Reading a nanobody interface through its side chains

The target is diaminopimelate epimerase from Bacillaceae, possibly just one domain of it: MQDYKFKFFISRVEELESANGITEKTAFVDTRILYGEQEIYKGSIRVRFNDHGTFPNPADIMAAVSQKSLRQLLAAEAKRYVKPQRRWL

The starting binder is a 119-residue nanobody: EVQLVESGGGLVQAGGSLRLFCAASGFTLSSYAMAWLRQAPGKRREWVALIDDDGYTNYAKSVKDRFTISRDNAKNTVSLQMNSLKPEDTAIYFCAKIDNPGGDGTYSWGQGTQVTVSS

This is the structural model for those sequences.
Amino acid sequence: MQDYKFKFFISRVEELESANGITEKTAFVDTRILYGEQEIYKGSIRVRFNDHGTFPNPADIMAAVSQKSLRQLLAAEAKRYVKPQRRWL
Amino acid sequence: EVQLVESGGGLVQAGGSLRLFCAASGFTLSSYAMAWLRQAPGKRREWVALIDDDGYTNYAKSVKDRFTISRDNAKNTVSLQMNSLKPEDTAIYFCAKIDNPGGDGTYSWGQGTQVTVSS
Repeated sequence: MQDYKFKFFISRVEELESANGITEKTAFVDTRILYGEQEIYKGSIRVRFNDHGTFPNPADIMAAVSQKSLRQLLAAEAKRYVKPQRRWL
Repeated sequence: EVQLVESGGGLVQAGGSLRLFCAASGFTLSSYAMAWLRQAPGKRREWVALIDDDGYTNYAKSVKDRFTISRDNAKNTVSLQMNSLKPEDTAIYFCAKIDNPGGDGTYSWGQGTQVTVSS
């Protein structure tokens, strides 16, 4: 089975104004996707998060890769990367 | 056992430079992505710089073009050259070993070194 490798780095976090106790933030996740030795994508993907959820930006994912199965994997991997960091970002 | 020891912090005037060092033991440094994070008083922790296992580097927007991460595999050390320092760079700086850079973001870090930039 051929493997994609995802490499992530949060280069910036912005806080959005929230209404009544919900603080929402955006992580700007610099992303490299490797397939074998080839870098097939390098760019930034926004991931919104709060205490209740982690939401990769669908437009950024659609712009990054065209194949549907890779889009789903990228979204899942970006969410998995950001989710545990929400407690200290 | 994995150990990371940061050094090189101190007090410096705005516009000055410092070089931080991270001595790594218990693992082969070149096999892992390494990073610097920082935490200022009253603020949350943030990523500062990354050097990947393939040599690719990345930086927080706030420090790009002023900071340079580098690695010396022979000495098992990571360095952060910090130029054009600003008071907002004041923080405890942590060296980190990234265990799973494309997965859950798990990492190990040291005790940190204080950098204080006076105006």

The site spans target strands carrying K7, F9, D30 and R32, and a helical stretch from R80 to W88. The nanobody meets the strands mainly with its CDR2 loop, while its framework lies against target W88. Numbering is sequential along each chain, and residues are the binder's unless marked as the target's. Every structure and change in binding here is computed, and none has been checked by experiment.

Problem: The first step is P101→W + G102→Y + D104→F, in CDR3. G102 makes a backbone hydrogen bond with target F6, while P101 and D104 only graze the target. Is this variant worth pursuing?

Solution: No, it is predicted to bind far worse. W101 rests on target K5 and F104 on target R80, but Y102 merely brushes target E77. The bond to target F6 is gone, as is one from R44 to the backbone of target W88, and the added rings probably cannot repay those losses.

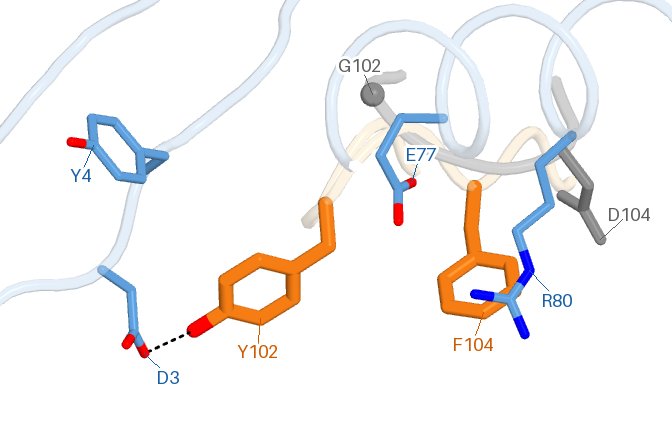
G102→Y and D104→F near target E77 and R80, with the old binder overlaid on the new pose, old side chains gray, new ones orange and target residues blue. Throughout, dashed lines are the polar contacts of just the one model drawn; some don't hold up in repeat predictions, and the text doesn't count them.

Problem: G102→L changes only the glycine bonded to target F6. What does it do to binding?

Solution: It greatly weakens predicted binding, leaving no reliable pose from which to read contacts. Since tyrosine also fares badly here, the loop may need glycine's small size or flexibility.

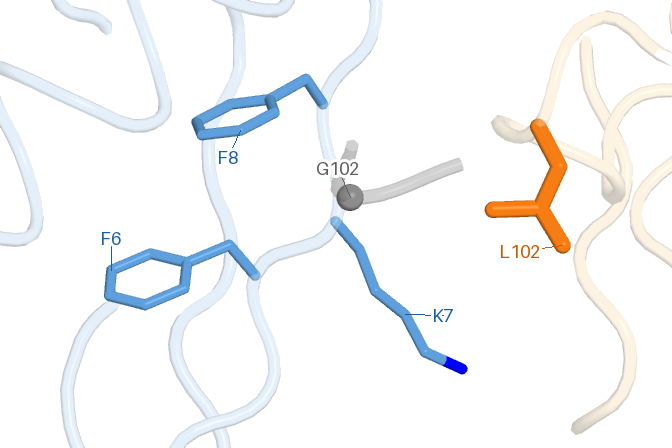
G102→L, overlaid on the earlier pose beside target F6, K7 and F8.

Problem: L50 packs against target F9, Y56 lies on target R32 and K42, and G103 skims target E77, R80 and Y81. Would L50→F + Y56→G + G103→Y make binding worse or better?

Solution: Far worse, by prediction, with no dependable pose. Losing the Y56 ring is one plausible cause, though any of the three could contribute.

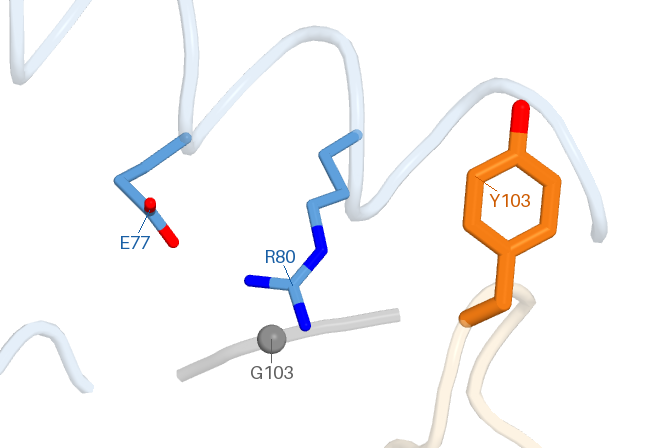
G103→Y, overlaid on the earlier pose near target E77 and R80.

Problem: L50 and N58 both touch target F9, N58 hydrogen-bonds to target D30, and D53 forms a salt bridge with target K7. Weaker or stronger: the binder with L50→D + D53→E + N58→D?

Solution: Much weaker in the prediction, and its placement is uncertain. New negative charges probably sit poorly beside the target's nonpolar F9 and acidic D30.

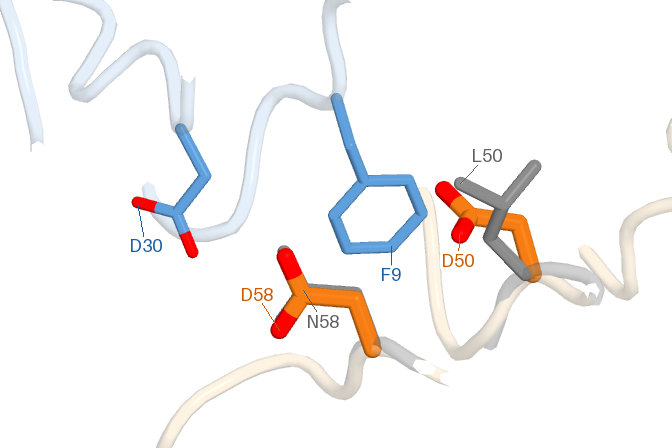
N58→D and L50→D, overlaid on the earlier pose by target F9 and D30.

Problem: D104 only brushes target R80 and P84. If the binder carried D104→Q, would binding get stronger?

Solution: Yes, it is predicted to strengthen, making this the best design so far. Q104 hydrogen-bonds to target E77 and rests against target R80. A longer, neutral amide can donate a hydrogen bond to a glutamate that aspartate would repel, which may explain the gain.

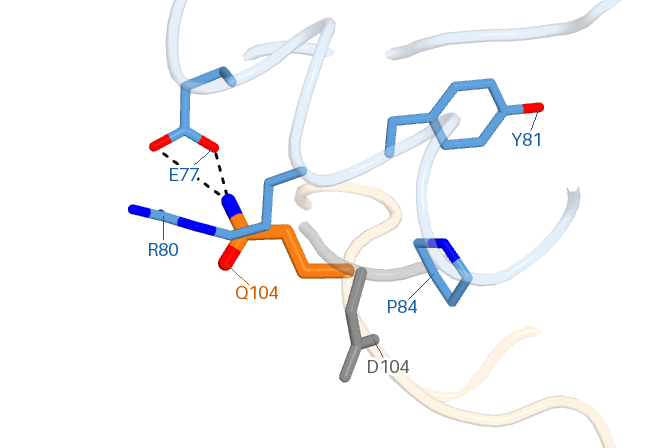
D104→Q among target E77, R80, Y81 and P84.

Problem: With Q104 in place, N58 still touches target F9 and hydrogen-bonds to target D30. Is the N58→F variant worth pursuing?

Solution: No, computed binding is far worse, and no trustworthy pose emerges. Phenylalanine cannot keep that hydrogen bond, a loss that may matter in this sequence context.

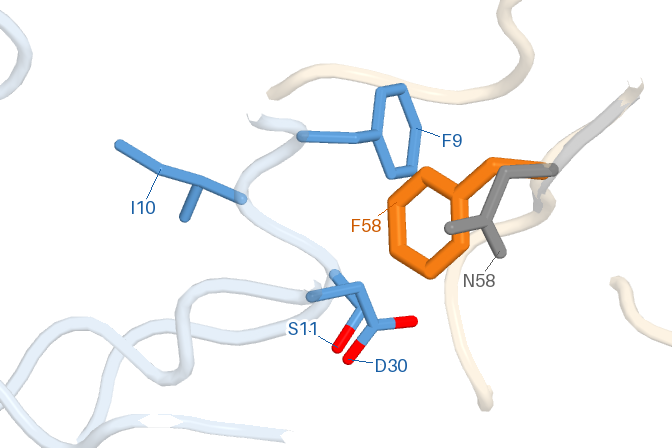
N58→F, overlaid on the earlier pose near target F9 and D30.

Problem: N58 contacts target F9 and D30, Q104 contacts target E77 and R80, and G105 has no steady partner. What does N58→F + Q104→D + G105→Y do to binding?

Solution: It strengthens predicted binding, and all three replacements carry forward in the best design so far. F58 packs against target K7, F9 and R32, Y105 lies on target R80 and Y81, and the restored D104 makes no lasting contact. Nearby, Y56 gains contact with target K7, D53 loses its salt bridge to that lysine, and D54 trades target R32 for target K5.

Aromatic rings suit both other rings and the long stems of lysine and arginine. Because N58→F alone fares badly, its value seems to depend on the CDR3 changes, and no single replacement can take the credit.

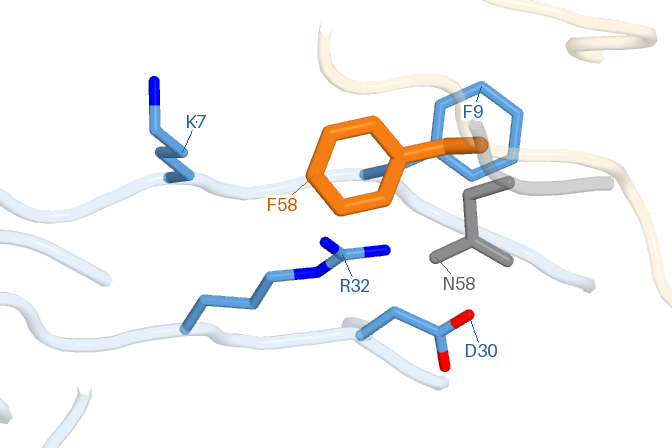
N58→F among target K7, F9, D30 and R32.

Problem: D54 now pairs with target K5 and K7, Y56 lies on target K7 and R32, and G103 grazes target R80. Would D54→L + Y56→D + G103→A make binding worse or better?

Solution: Much worse, as modelled, with no settled pose. Giving up both salt bridges and a ring probably loosens the hold on this basic patch.

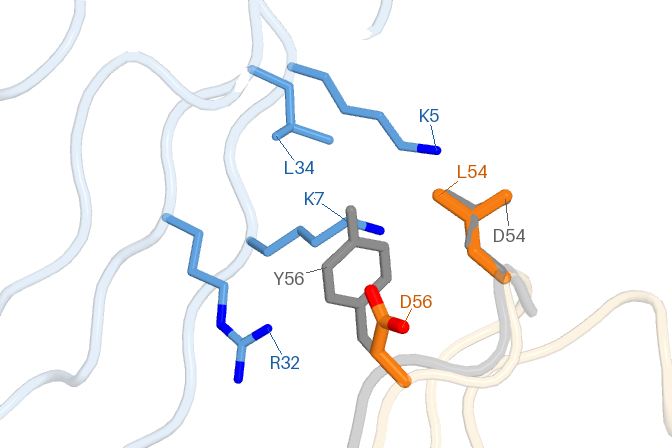
Y56→D and D54→L, overlaid on the earlier pose by target K5, K7 and R32.

Problem: L50 touches target F9, D52 forms a salt bridge with target K7, and Y56 covers target K7 and R32. Weaker or stronger: the binder with L50→D + D52→Y + Y56→I?

Solution: Far weaker by prediction, and the pose is unclear. The binder loses a charge beside a lysine and gains one beside a nonpolar ring, likely a poor exchange.

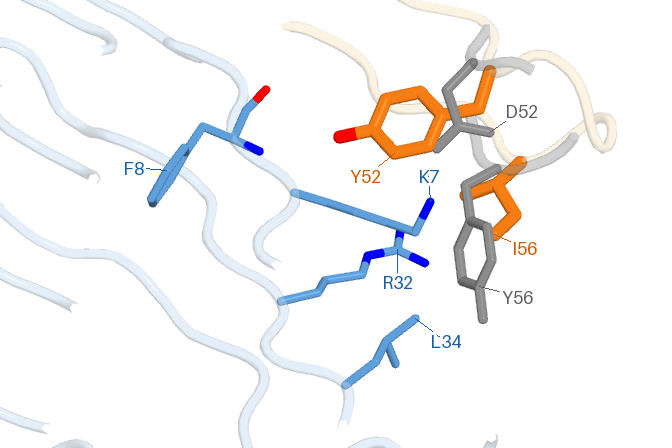
Y56→I and D52→Y, overlaid on the earlier pose near target K7 and R32.

Problem: Y56 rests against target K7 and R32. If the binder carried Y56→N alone, would binding get stronger?

Solution: No, it is expected to weaken sharply, with no reliable placement. A small amide probably cannot replace tyrosine's broad face against those long side chains.

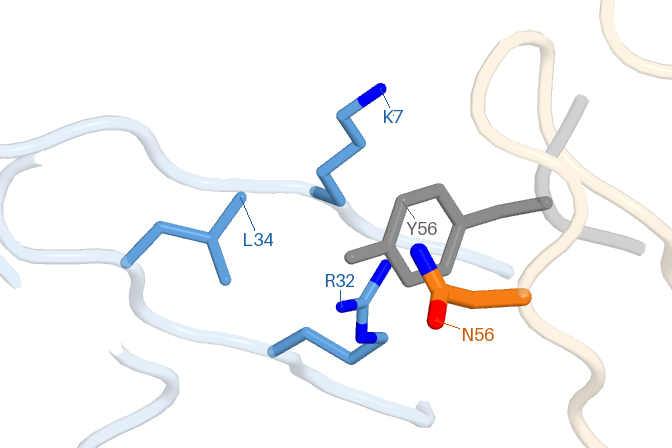
Y56→N beside target K7, R32 and L34.

Problem: D52 pairs with target K7, Y56 meets target K7 and R32, and Y105 meets target R80 and Y81. Is D52→P + Y56→V + Y105→H worth pursuing?

Solution: No, predicted binding falls steeply and the pose is uncertain. Both sides of the site may suffer, and proline could also distort CDR2.

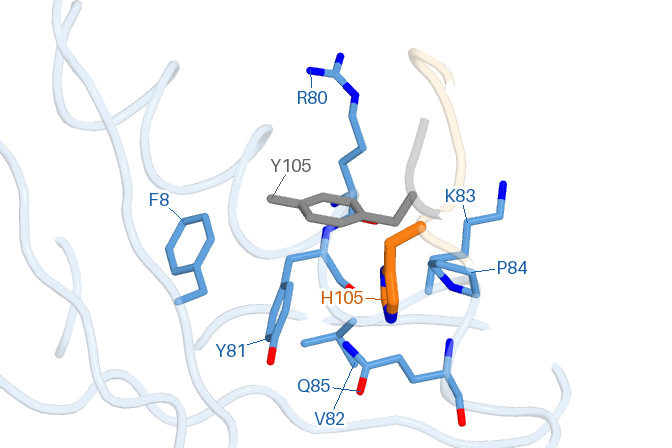
Y105→H, overlaid on the earlier pose near target F8, R80, Y81 and P84.

Problem: Y56 and F58 share target K7 and R32, F58 also reaches target F9, and T57 skims target R32. What does Y56→E + T57→Y + F58→D do to binding?

Solution: It greatly weakens modelled binding, leaving no clear pose. Acids might seem natural partners for a basic patch, but here they apparently cannot substitute for ring packing.

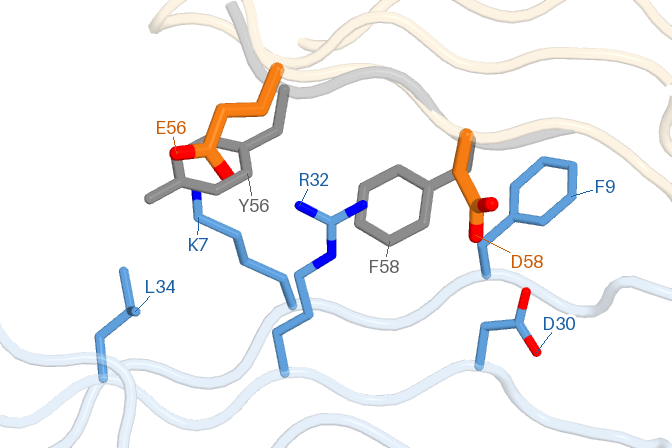
F58→D and Y56→E, overlaid on the earlier pose by target K7, F9, D30 and R32.

Problem: L50 sits on target F9, Y56 sits on target K7 and R32, and Y107 touches and hydrogen-bonds to target Q85. Would L50→V + Y56→W + Y107→R make binding worse or better?

Solution: Far worse in the computation, without a dependable pose. Valine may be too short and tryptophan too bulky, while arginine brings positive charge toward an already basic helix.

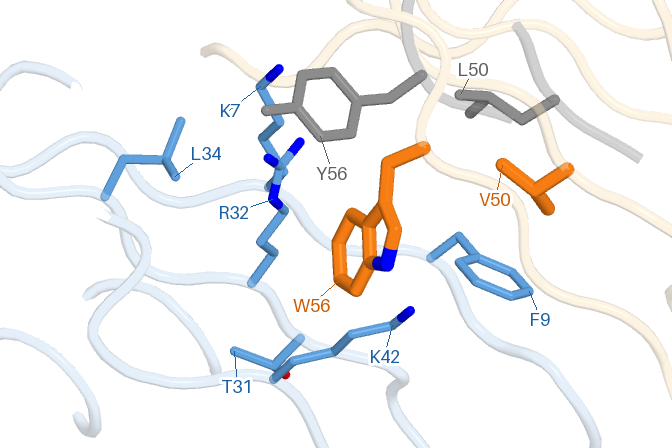
Y56→W and L50→V near target K7, F9 and R32.

Problem: Y105 lies against target R80 and Y81. Weaker or stronger: the binder with Y105→K?

Solution: Much weaker, by prediction, and its placement is unresolved. This lone replacement suggests that the ring matters, that target R80 repels lysine, or both.

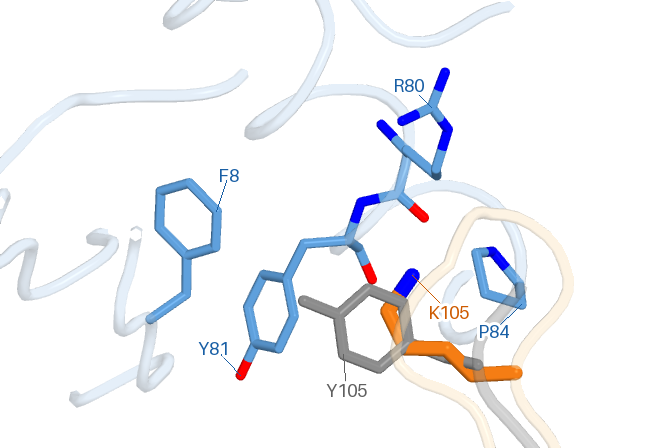
Y105→K, overlaid on the earlier pose beside target R80 and Y81.

Problem: L50 contacts target F9, D52 pairs with target K7, and Y105 contacts target R80 and Y81. If the binder carried L50→F + D52→E + Y105→W, would binding get stronger?

Solution: No, it is predicted to weaken greatly, with no convincing pose. Each side chain keeps its general chemistry but grows, so crowding is a possible cause.

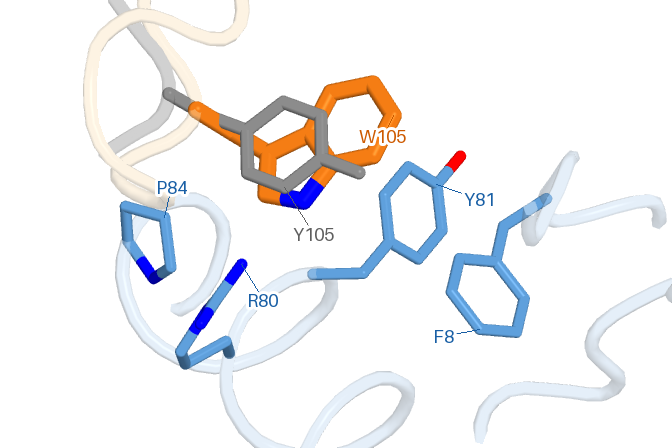
Y105→W among target F8, R80, Y81 and P84.

Problem: L50→I swaps the leucine on target F9 for its isomer. Is this variant worth pursuing?

Solution: No, computed binding is far worse, and there are no reliable contacts to explain it. Isoleucine branches closer to the backbone, so shape may matter here beyond being nonpolar.

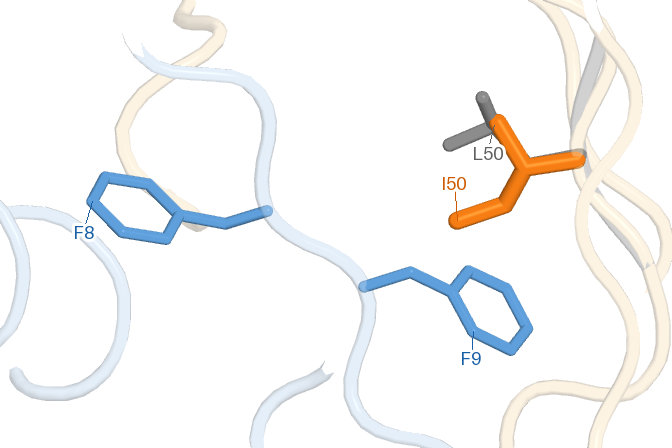
L50→I, overlaid on the earlier pose by target F8 and F9.

Problem: Y56 covers target K7 and R32, G103 brushes target R80, and Y107 hydrogen-bonds to target Q85. What does Y56→H + G103→A + Y107→V do to binding?

Solution: It sharply weakens predicted binding and leaves the pose in doubt. Histidine's smaller ring and valine's lack of a hydrogen-bonding side chain could both contribute.

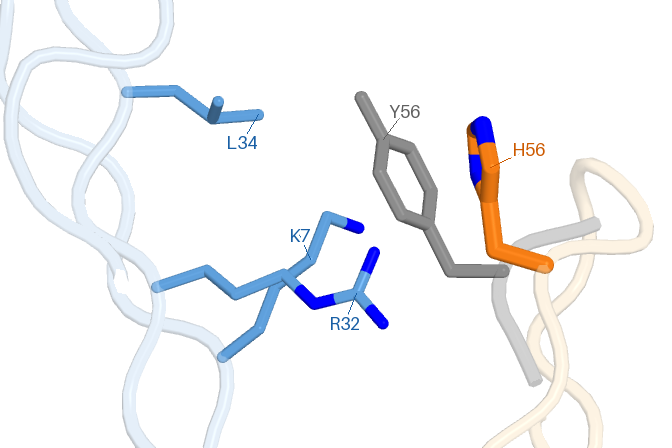
Y56→H, overlaid on the earlier pose near target K7, R32 and L34.

Problem: L50 meets target F9, Y56 meets target K7 and R32, and Y107 meets target Q85. Would L50→W + Y56→E + Y107→H make binding worse or better?

Solution: Much worse, as modelled, with no secure pose. Extra bulk at 50 and a lost ring at 56 are plausible causes, though this step cannot separate them.

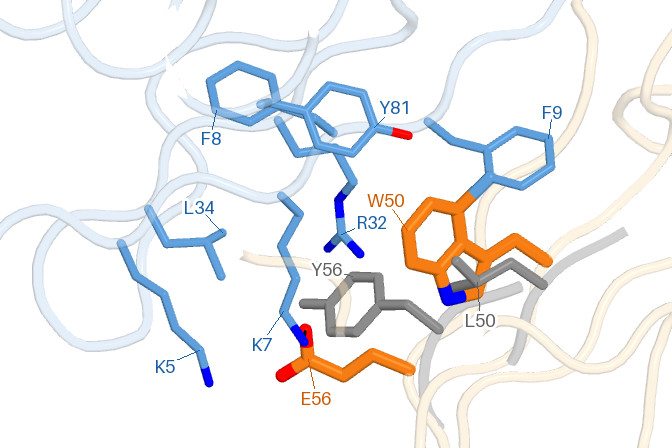
Y56→E and L50→W near target K7, F9 and R32.

The best design overall comes from the seventh step. It differs from the start by N58→F + G105→Y, has a confidently modelled interface, and is predicted to bind far better: EVQLVESGGGLVQAGGSLRLFCAASGFTLSSYAMAWLRQAPGKRREWVALIDDDGYTFYAKSVKDRFTISRDNAKNTVSLQMNSLKPEDTAIYFCAKIDNPGGDYTYSWGQGTQVTVSS

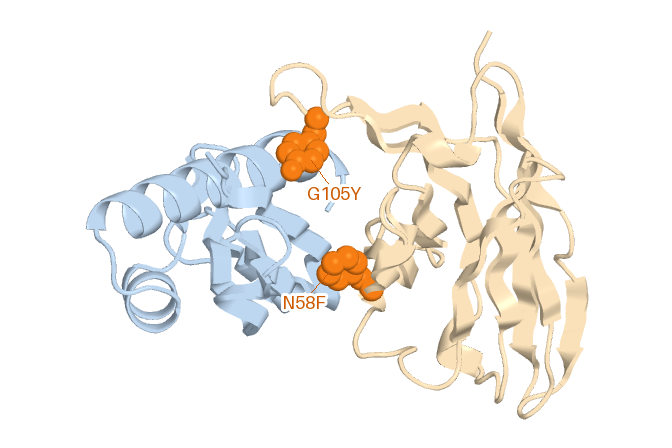
The whole final complex, with the target pale blue, the binder pale orange and the side chains that differ from the start as orange spheres.

On the target's strands, the predictions favor L50 against target F9, with aromatic Y56 and F58 across target K7 and R32. Short acids complete that patch, D52 pairing with target K7 and D54 with target K5 and K7. On the helical side, they favor Y105 against target R80 and Y81, and Y107 hydrogen-bonded to target Q85. F58 is favored only alongside D104 and Y105, so those three are best kept together.

The framework also contributes in the model, though no step tests it. R44, R45 and W109 contact target W88, W47 touches target F9 and Q85, and K61 makes a backbone hydrogen bond with target S11.

The predictions argue against bulk at G102, acids beside target F9 and lysine at 105. Every variant that replaces L50 or Y56 also fares far worse, even with isoleucine for leucine, so this target appears to want closely fitting shapes as well as matching chemistry.